# Tuning an antibody Fv against a heavy-metal-associated domain

The target is a heavy-metal-associated domain-containing protein from Neglectibacter. The site spans two helical stretches and their neighbouring loops, mixing exposed hydrophobic side chains with charged ones.

Target sequence: MFGKKDRQEIKIGINGMHCEMCSARMQKAFLDAKGVLKAEVSLSDKCADIVYDAGKISAKDLKNIVTETGYEPV

Starting Fv: VH: EVQLVESGGGLVQPGGSLRLSCAASGYTKYLPYFNWVRQAPGKGLEWVGDIHQVLGVTNYNQNFKDRFTISRDKSKNTAYLQMNSLRAEDTAVYYCARLLHNPDIPFMFLYWGQGTLVTVSS VL: DIQMTQSPSSLSASVGDRVTITCRASESLSGENKDFLNWFQQKPGKAPKLLIYSASTLQSGVPSRFSGSGSGTDFTLTISSLQPEDFATYYCHQGKALPMAFGQGTKVEIK

Structure prediction before any mutation:
Amino acid sequence: MFGKKDRQEIKIGINGMHCEMCSARMQKAFLDAKGVLKAEVSLSDKCADIVYDAGKISAKDLKNIVTETGYEPV
Amino acid sequence: EVQLVESGGGLVQPGGSLRLSCAASGYTKYLPYFNWVRQAPGKGLEWVGDIHQVLGVTNYNQNFKDRFTISRDKSKNTAYLQMNSLRAEDTAVYYCARLLHNPDIPFMFLYWGQGTLVTVSS
Amino acid sequence: DIQMTQSPSSLSASVGDRVTITCRASESLSGENKDFLNWFQQKPGKAPKLLIYSASTLQSGVPSRFSGSGSGTDFTLTISSLQPEDFATYYCHQGKALPMAFGQGTKVEIK
């Protein structure tokens, strides 16, 4: 049996995405992070919808990924 | 002043492997991506891929994804391009380039290294 | 992927001539409020140098004889009075979508 995942969902608003490269880079950064199970980044809605394992990554860590990628979490 | 120095180029036989390095120095805090761009002799510029210096997130031109791997060492402020199964058409000058991290002003490829020559020949 | 096409592939001109290079993208390069089109100059044996970003904004230290115009899919680099040091190859570049792409280049030769 595999270990139990602590699934959580979060929507993070993101300022500073102005192009398809912006949203693509943001989505790749989330999907590559350990503990992120699913990520959908919307350029038009200026947000990310993320499913994650809270035992591996926190909401604060997810917001830090936004900052490190070059954008502002809201 | 930001400086980028490529190294590791040279002569290699078809089917061989080579690892290129790009060492960055100067104030690079706001230059989050290392980019590899190549130029075959007498030809134009071709984007190979990039890596985020802190997060390690990579993006590839799909033409290279299976044979080329981009990595970095945060502590050395250095990126690498591992090239495998090399072919004659991979002969090129390989440039390292950094872009400014500013979502309101897209300064793409603001800083470039001098390039390192890779020659694939029997 | 976005295809970038430059015209002409090469040209010859005299010192003092007005030179125009065009770049066409297969898709619009317009984002929310900017066009993600850049122009680079490359002299023989040297790395490329950024001239113009966001279609029309001159990079610091670039002479004012260089200008960029256009939007959407069609862009133009203009050199208002060609100088001997402008002998180079010029590339447009799209920074809107991955994979990033360059035009095939325009070689400017001095007569």
């Amino acid at each position: 049996m595999f270990g139990k995942k602590d699934r959580q969902e979060i929507k993070i608003g993101i300022n500073g995405m102005h192009c398809e490269m912006c949203s693509a880079r943001m989505q790749k950064a989330f999907l590559d992070a350990k503990g992120v199970l699913k990520a959908e980044v919307s350029l038009s809605d200026k947000c990310a919808d993320i499913v994650y394992d809270a035992g591996k990554i926190s909401a604060k860590d997810l917001k830090n990924i936004v900052t490190e990628t070059g954008y502002e979490p809201v | 002043e930001v400086q980028l120095v490529e190294s590791g180029g040279g002569l290699v036989q078809p089917g061989g492997s080579l690892r290129l390095s790009c060492a960055a120095s100067g104030y690079t805090k706001y230059l989050p991506y290392f980019n590899w761009v190549r130029q075959a002799p007498g030809k134009g510029l071709e984007w190979v891929g990039d890596i985020h210096q802190v997060l390690g997130v990579t993006n590839y031109n799909q033409n290279f994804k299976d044979r080329f791997t981009i990595s970095r060492d945060k502590s050395k402020n250095t990126a690498y391009l591992q090239m495998n199964s090399l072919r004659a058409e991979d002969t090129a000058v390989y440039y390292c380039a950094r872009l400014l991290h500013n979502p309101d002003i897209p300064f793409m490829f603001l800083y470039w290294g001098q390039g390192t020559l890779v020659t694939v020949s029997s | 992927d976005i295809q970038m096409t430059q015209s002409p592939s090469s040209l010859s001109a005299s010192v003092g001539d007005r030179v125009t290079i065009t770049c066409r993208a297969s898709e619009s390069l317009s984002g929310e409020n900017k066009d993600f089109l850049n122009w680079f100059q490359q002299k023989p044996g040297k790395a490329p140098k950024l001239l113009i970003y966001s279609a029309s904004t001159l990079q610091s230290g670039v002479p004012s004889r260089f200008s960029g115009s256009g939007s959407g899919t069609d862009f133009t680099l203009t050199i208002s009075s060609l100088q001997p040091e402008d002998f180079a190859t010029y590339y447009c570049h799209q920074g809107k979508a991955l994979p990033m792409a360059f035009g095939q280049g325009t070689k400017v030769e001095i007569k």

All structures and binding outcomes here come from computation, and none has been measured. Binder residues carry H: (heavy) or L: (light), while target residues have no prefix. Numbering runs sequentially along each chain. Each variant is built on and compared with the template, meaning the best design so far.

## 1. H:H101Y + L:M100D

H:His101 in CDR-H3 rests on Gly70 and hydrogen-bonds to its backbone, while L:Met100 in CDR-L3 lies against Met21. The pair is predicted to be affinity-reducing.

The variant has no reliable pose, so its contacts are unknown. Putting a carboxylate beside nonpolar Met21 is a plausible cost, though the bulkier tyrosine could also contribute.

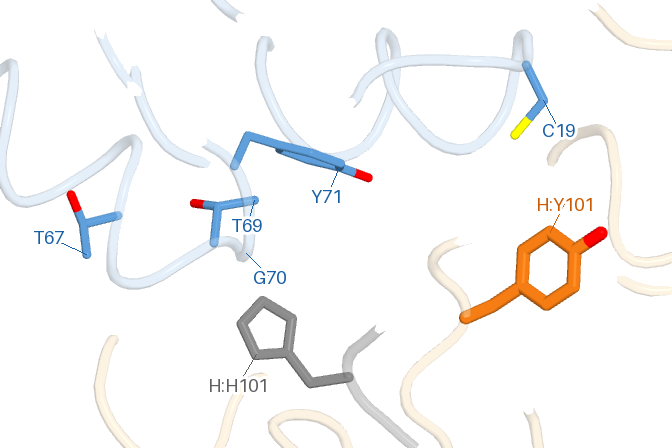
H:H101Y laid onto the template's pose near Thr69, Gly70 and Tyr71, with the old side chain gray, the new one orange and target residues blue. The close-ups each come from a single predicted structure, whose polar contacts are dashed; the description keeps to bonds found in a majority of the models.

## 2. L:G95N

L:Gly95 in CDR-L3 only grazes Cys19 and Met21. Judged against the template, this variant's predicted hold is far firmer, and it becomes the new template.

L:Asn95 itself merely brushes Met21, so the benefit is probably indirect, perhaps through repositioned loops. H:Phe107 gains packing against Arg25 and L:Lys96 forms a salt bridge with Glu20, although the hydrogen bond from H:His101 to Gly70 goes.

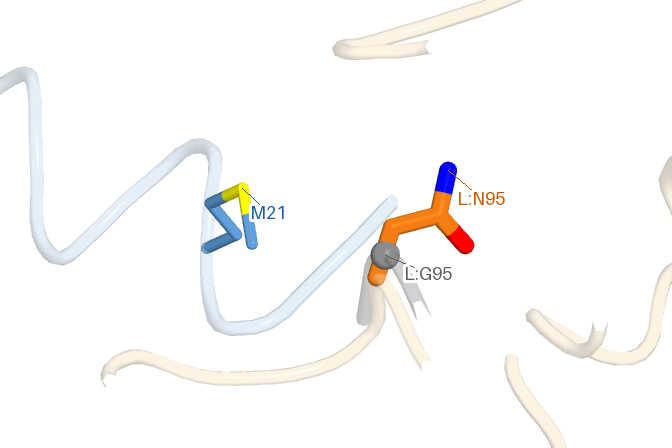
L:G95N beside Met21.

## 3. H:N59Y + H:H101V + L:N95H + L:L98F

H:Asn59 in CDR-H2 skims Arg25 and Lys28, and H:His101 now leans on Tyr71. L:Asn95 brushes Met21, while L:Leu98 covers Met21 and Arg25. The computed verdict is detrimental, so the template stays.

H:Tyr59 meets Ala24 and Lys28 and hydrogen-bonds to the Ala24 backbone, and L:Phe98 also reaches Ala24. However, H:Val101 makes no lasting contact, and H:Phe107 leaves Met21, Cys22 and Arg25. The gains at the edge may not repay that central loss.

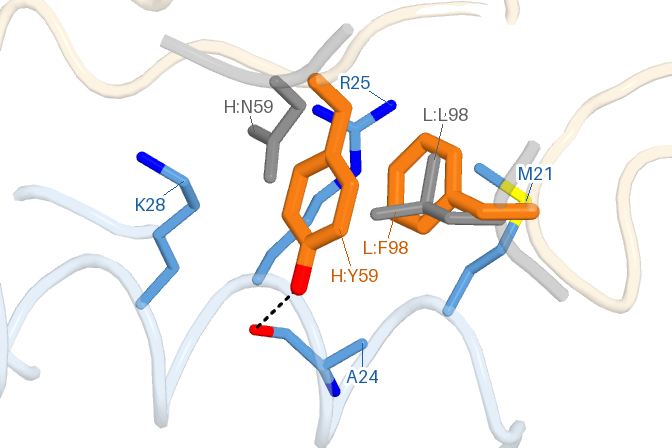
L:L98F and H:N59Y with Met21, Ala24, Arg25 and Lys28.

## 4. H:D50W + H:L99I

H:Asp50 in CDR-H2 forms a salt bridge with Arg25, which H:Leu99 in CDR-H3 scarcely reaches. Predicted affinity falls sharply relative to the template.

No dependable pose emerges. The likelier culprit is tryptophan, which replaces the arginine's counter-charge with a large ring, but neither substitution is tested alone.

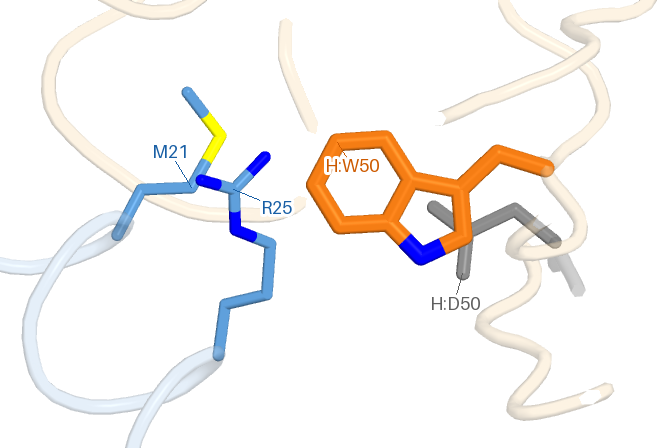
H:D50W near Met21 and Arg25.

## 5. H:L55V + H:F107Y + L:E32M + L:L98Y

H:Leu55 in CDR-H2 touches Glu68, and H:Phe107 in CDR-H3 nestles among Cys19, Met21, Cys22 and Arg25. L:Glu32 in CDR-L1 hydrogen-bonds to His18 and pairs with Lys46, while L:Leu98 covers Met21 and Arg25. With these substitutions in place, the binder is predicted to underperform the template by a wide margin.

The pose shifts, and H:Tyr107 has no stable contact. L:Met32 lies against His18 and Leu43 but cannot keep the salt bridge. H:Val55 retains Glu68 and L:Tyr98 adds a hydrogen bond to Arg25, apparently too little to compensate.

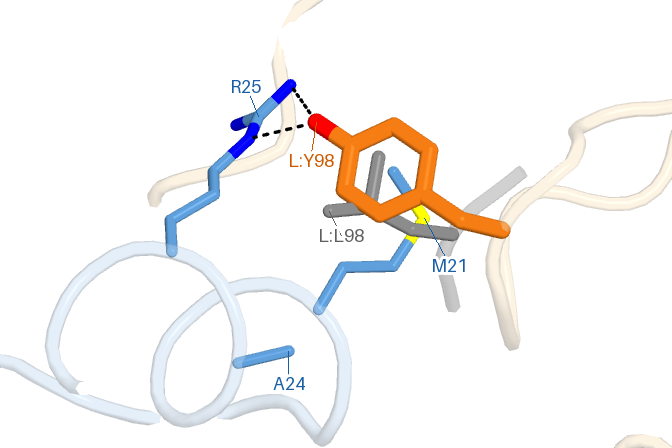
L:L98Y with Met21, Ala24 and Arg25.

## 6. H:Y33H

H:Tyr33 in CDR-H1 lies against Arg25. The model marks this substitution as affinity-reducing.

H:His33 keeps that contact and even hydrogen-bonds to Arg25, but L:Lys96 loses its salt bridge with Glu20. A larger, less polar ring may suit the arginine better, since a new hydrogen bond must pay for the water it displaces.

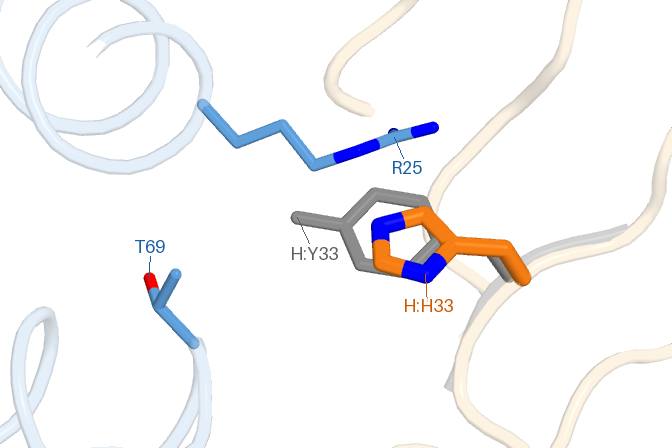
H:Y33H beside Arg25 and Thr69.

## 7. H:L99E + L:G31A

H:Leu99 sits at the fringe of Arg25, and L:Gly31 in CDR-L1 has no consistent target contact. The modelled hold is firmer than the template's, and both substitutions carry forward.

H:Glu99 joins H:Asp50 in salt-bridging Arg25, and the new methyl of L:Ala31 meets Cys19. H:His101 regains its hydrogen bond to Gly70, while L:Lys96 gives up its salt bridge. Better charge matching around Arg25 probably helps, though the alanine may share the credit.

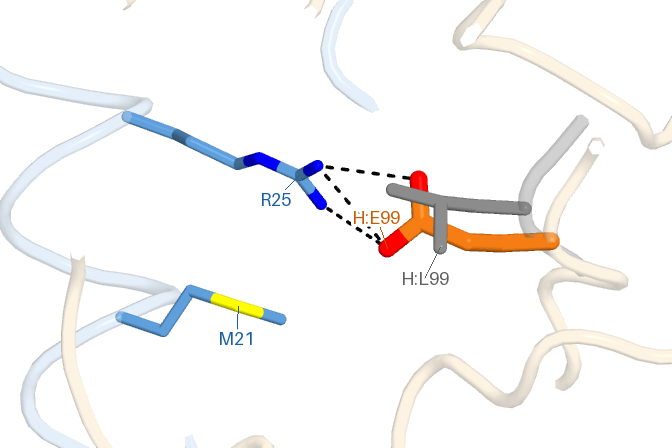
H:L99E with Met21 and Arg25.

## 8. H:Y33F + H:F107Q + L:N95Y + L:L98I

H:Tyr33 rests on Arg25, while H:Phe107, L:Asn95 and L:Leu98 now all surround Met21. The predicted verdict on this combination is detrimental.

H:Phe33, L:Tyr95 and L:Ile98 keep those partners, but H:Gln107 disengages. Although H:Met108 reaches Met21, some packing at Cys19, Asp32 and Glu68 disappears. Losing the CDR-H3 phenyl ring is a reasonable suspect, without being isolated.

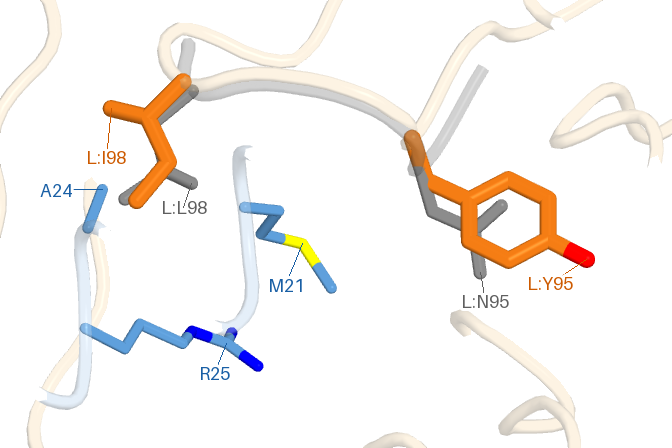
L:L98I and L:N95Y with Met21, Ala24 and Arg25.

## 9. H:H52N + L:F36I

H:His52 in CDR-H2 presses against Glu68 and hydrogen-bonds to its backbone. L:Phe36 in CDR-L1 covers His18 and Cys19. Computed affinity rises, making this variant the template.

H:Asn52 preserves the hydrogen bond, while L:Ile36 only grazes Cys19. Elsewhere, H:Tyr33 gains Thr69 and H:Leu55 gains Ile65. The smaller side chains may let the heavy chain settle closer to that helix.

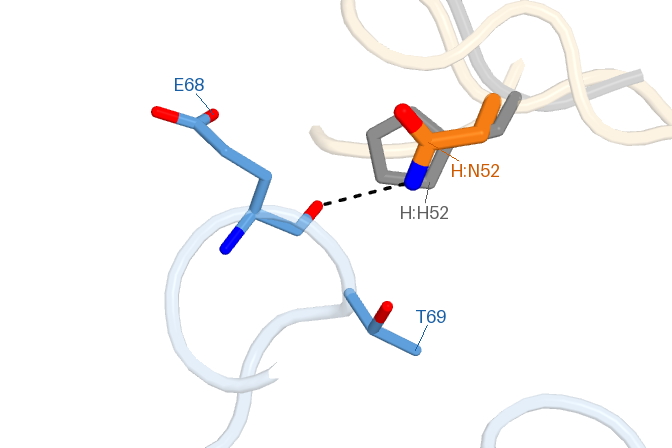
H:H52N beside Glu68 and Thr69.

## 10. H:Y33F + H:V54A + H:H101V + H:I105E

H:Tyr33 contacts Arg25 and Thr69, and H:Val54 in CDR-H2 touches Glu68. In CDR-H3, H:His101 rests on and hydrogen-bonds to Gly70, while H:Ile105 skims His18. With this set in place, the binder is expected to outbind the template, and it takes over that role.

H:Phe33 and H:Ala54 keep the same partners, suggesting that the tyrosine hydroxyl is dispensable. H:Val101 only brushes Gly70, and H:Glu105 remains marginal at His18. These contacts do not explain the gain.

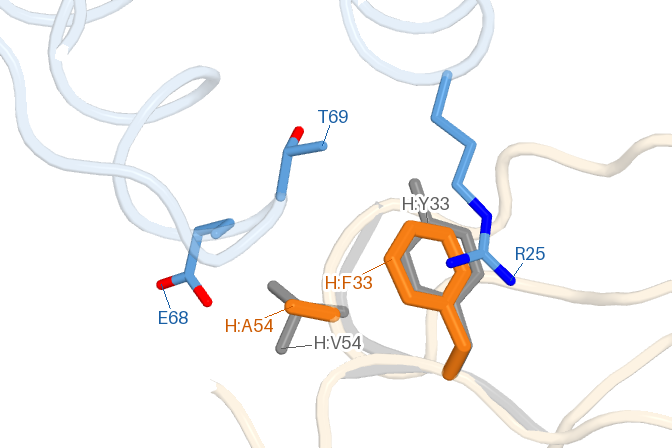
H:Y33F and H:V54A with Arg25, Glu68 and Thr69.

## 11. H:F33M + L:L98R

H:Phe33 spans Arg25 and Thr69, and L:Leu98 sits against Met21. The prediction labels the pair strongly affinity-reducing.

There is no trustworthy pose to inspect. Methionine lacks a flat aromatic face, and the new arginine would bring positive charge near Met21 and Arg25. Either could be responsible.

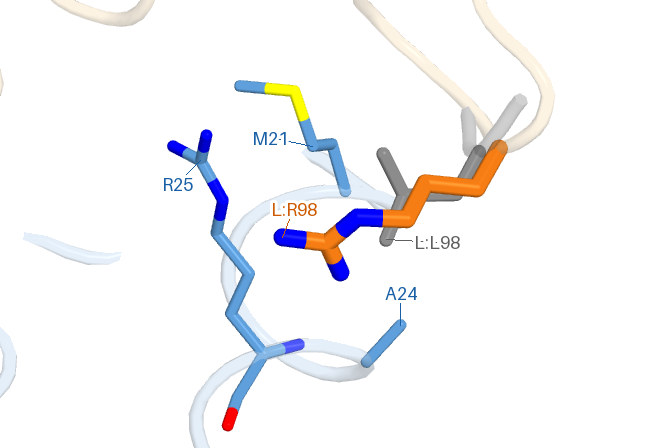
L:L98R laid onto the template's pose near Met21, Ala24 and Arg25.

## 12. H:F33P

Here only H:Phe33, lying across Arg25 and Thr69, is replaced. Against the template, the variant's predicted hold is far looser.

H:Pro33 hardly reaches Arg25, and neighbouring H:Pro32 loses Thr69. The missing aromatic surface probably matters, and proline's constrained backbone may also distort CDR-H1.

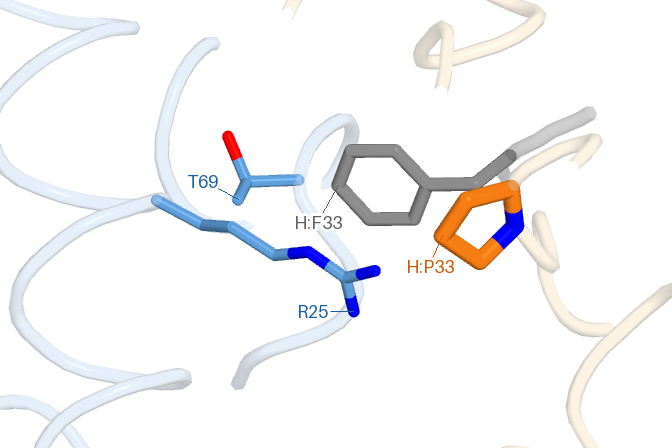
H:F33P beside Arg25 and Thr69.

## 13. H:N35A + L:A97G

H:Asn35 in CDR-H1 makes glancing contact with Arg25, as L:Ala97 in CDR-L3 does with Glu20 and Met21. The modelled verdict is detrimental.

H:Ala35 has no steady partner, and L:Gly97 just brushes Met21. H:Phe107 trades Gly70 for Met21 and Arg25, and H:Val101 gains Tyr71, but H:Phe33 loses Thr69 and H:Pro106 loses His18. The trimmed side chains may have been supporting the loops' shape.

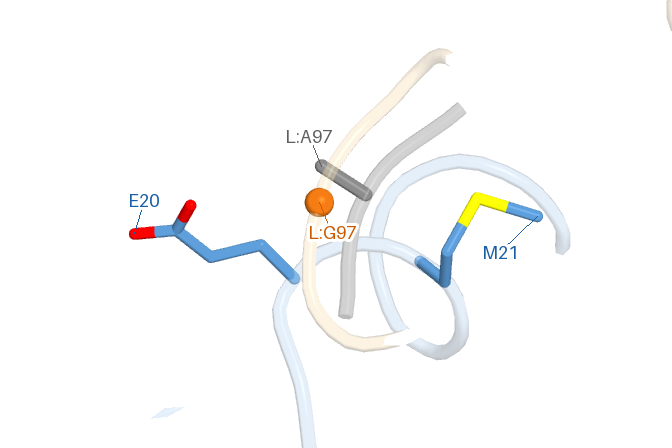
L:A97G with Glu20 and Met21.

## 14. H:L55T + H:V57R

In CDR-H2, H:Leu55 lies against Ile65 and Glu68, and H:Val57 fits among Lys28, Ala29 and Asp32. Expected affinity falls steeply relative to the template.

The model cannot place this variant with confidence. Arginine could in principle pair with Asp32, but it may crowd Ala29 and repel Lys28, while threonine offers Ile65 less nonpolar surface.

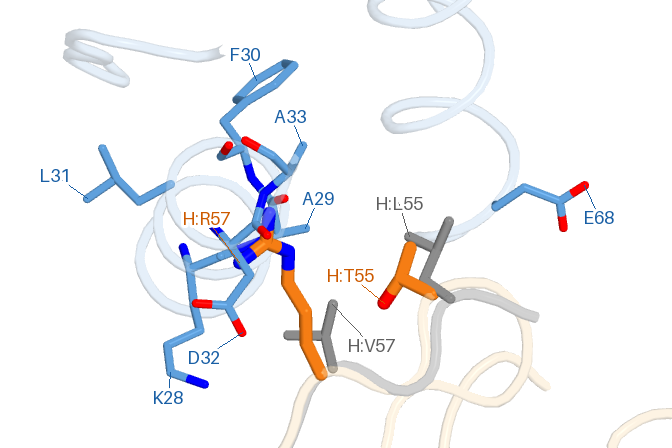
H:V57R and H:L55T laid onto the template's pose near Lys28, Ala29, Asp32 and Glu68.

## 15. H:P32K + H:N52K

H:Pro32 in CDR-H1 rests on Thr69, and H:Asn52 hydrogen-bonds to the Glu68 backbone. With both lysines in place, the binder is predicted to fall far short of the template.

No convincing pose is found. Despite the negative charge on Glu68, long, flexible lysines probably cannot reproduce these close contacts, and they add positive charge near Arg25.

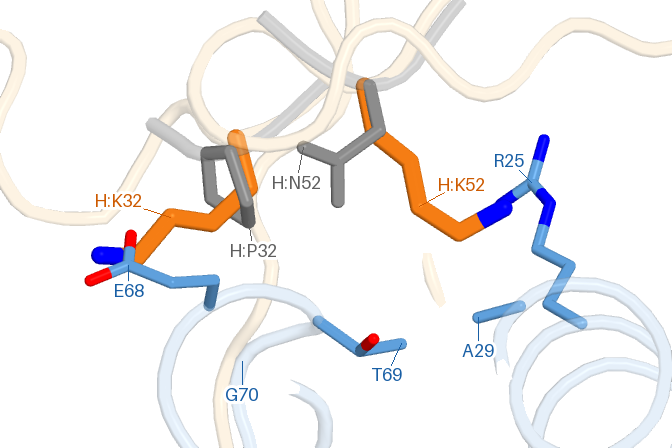
H:P32K and H:N52K with Arg25, Glu68 and Thr69.

## The final design and what the target favors

Variant 10 is the overall best, with a confidently modelled interface and far better predicted binding than the start. It carries H:Y33F + H:H52N + H:V54A + H:L99E + H:H101V + H:I105E + L:G31A + L:F36I + L:G95N.

Final Fv: VH: EVQLVESGGGLVQPGGSLRLSCAASGYTKYLPFFNWVRQAPGKGLEWVGDINQALGVTNYNQNFKDRFTISRDKSKNTAYLQMNSLRAEDTAVYYCARELVNPDEPFMFLYWGQGTLVTVSS VL: DIQMTQSPSSLSASVGDRVTITCRASESLSAENKDILNWFQQKPGKAPKLLIYSASTLQSGVPSRFSGSGSGTDFTLTISSLQPEDFATYYCHQNKALPMAFGQGTKVEIK

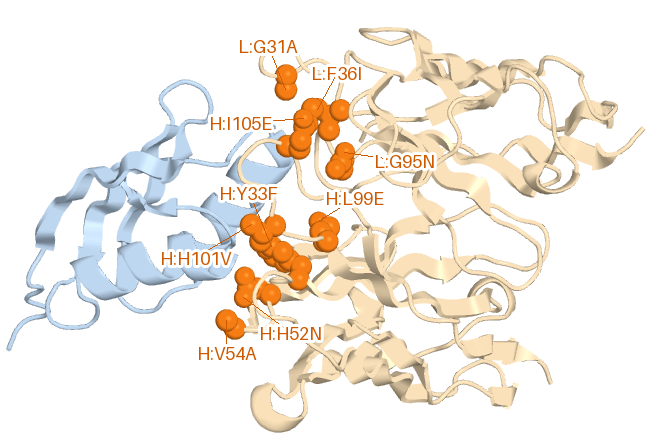
The final complex, with the target pale blue, the binder pale orange and side chains that differ from the start as orange spheres.

The predictions favor an interface built around Arg25 and Met21. Arg25 is best served by acids at H:50 and H:99 and a six-membered aromatic ring at H:33, which also reaches Thr69. Met21 suits uncharged neighbours: L:Leu98, L:Met100 and L:Asn95, the last giving a large predicted gain over glycine by itself. The L:Lys96 backbone adds hydrogen bonding to Glu20 and Met21.

Along the helices, the models favor compact or aliphatic CDR-H2 residues: H:Asn52 and H:Ala54 at Glu68, H:Leu55 at Ile65, and H:Val57 at Ala29. Around the target's loops, they keep H:Phe107 against Gly70 and Tyr71, nonpolar L:Ala31 and L:Ile36 at Cys19, and acidic L:Glu32 by His18 and Lys46.

The predictions argue against histidine or proline at H:33. With less certainty, because the substitutions come in groups, they also disfavor charges beside Met21, long basic residues at H:52 or H:57, and replacing H:Asp50 or H:Phe107. Extra contacts alone are a poor guide, so judge each substitution by what the rest of the interface keeps.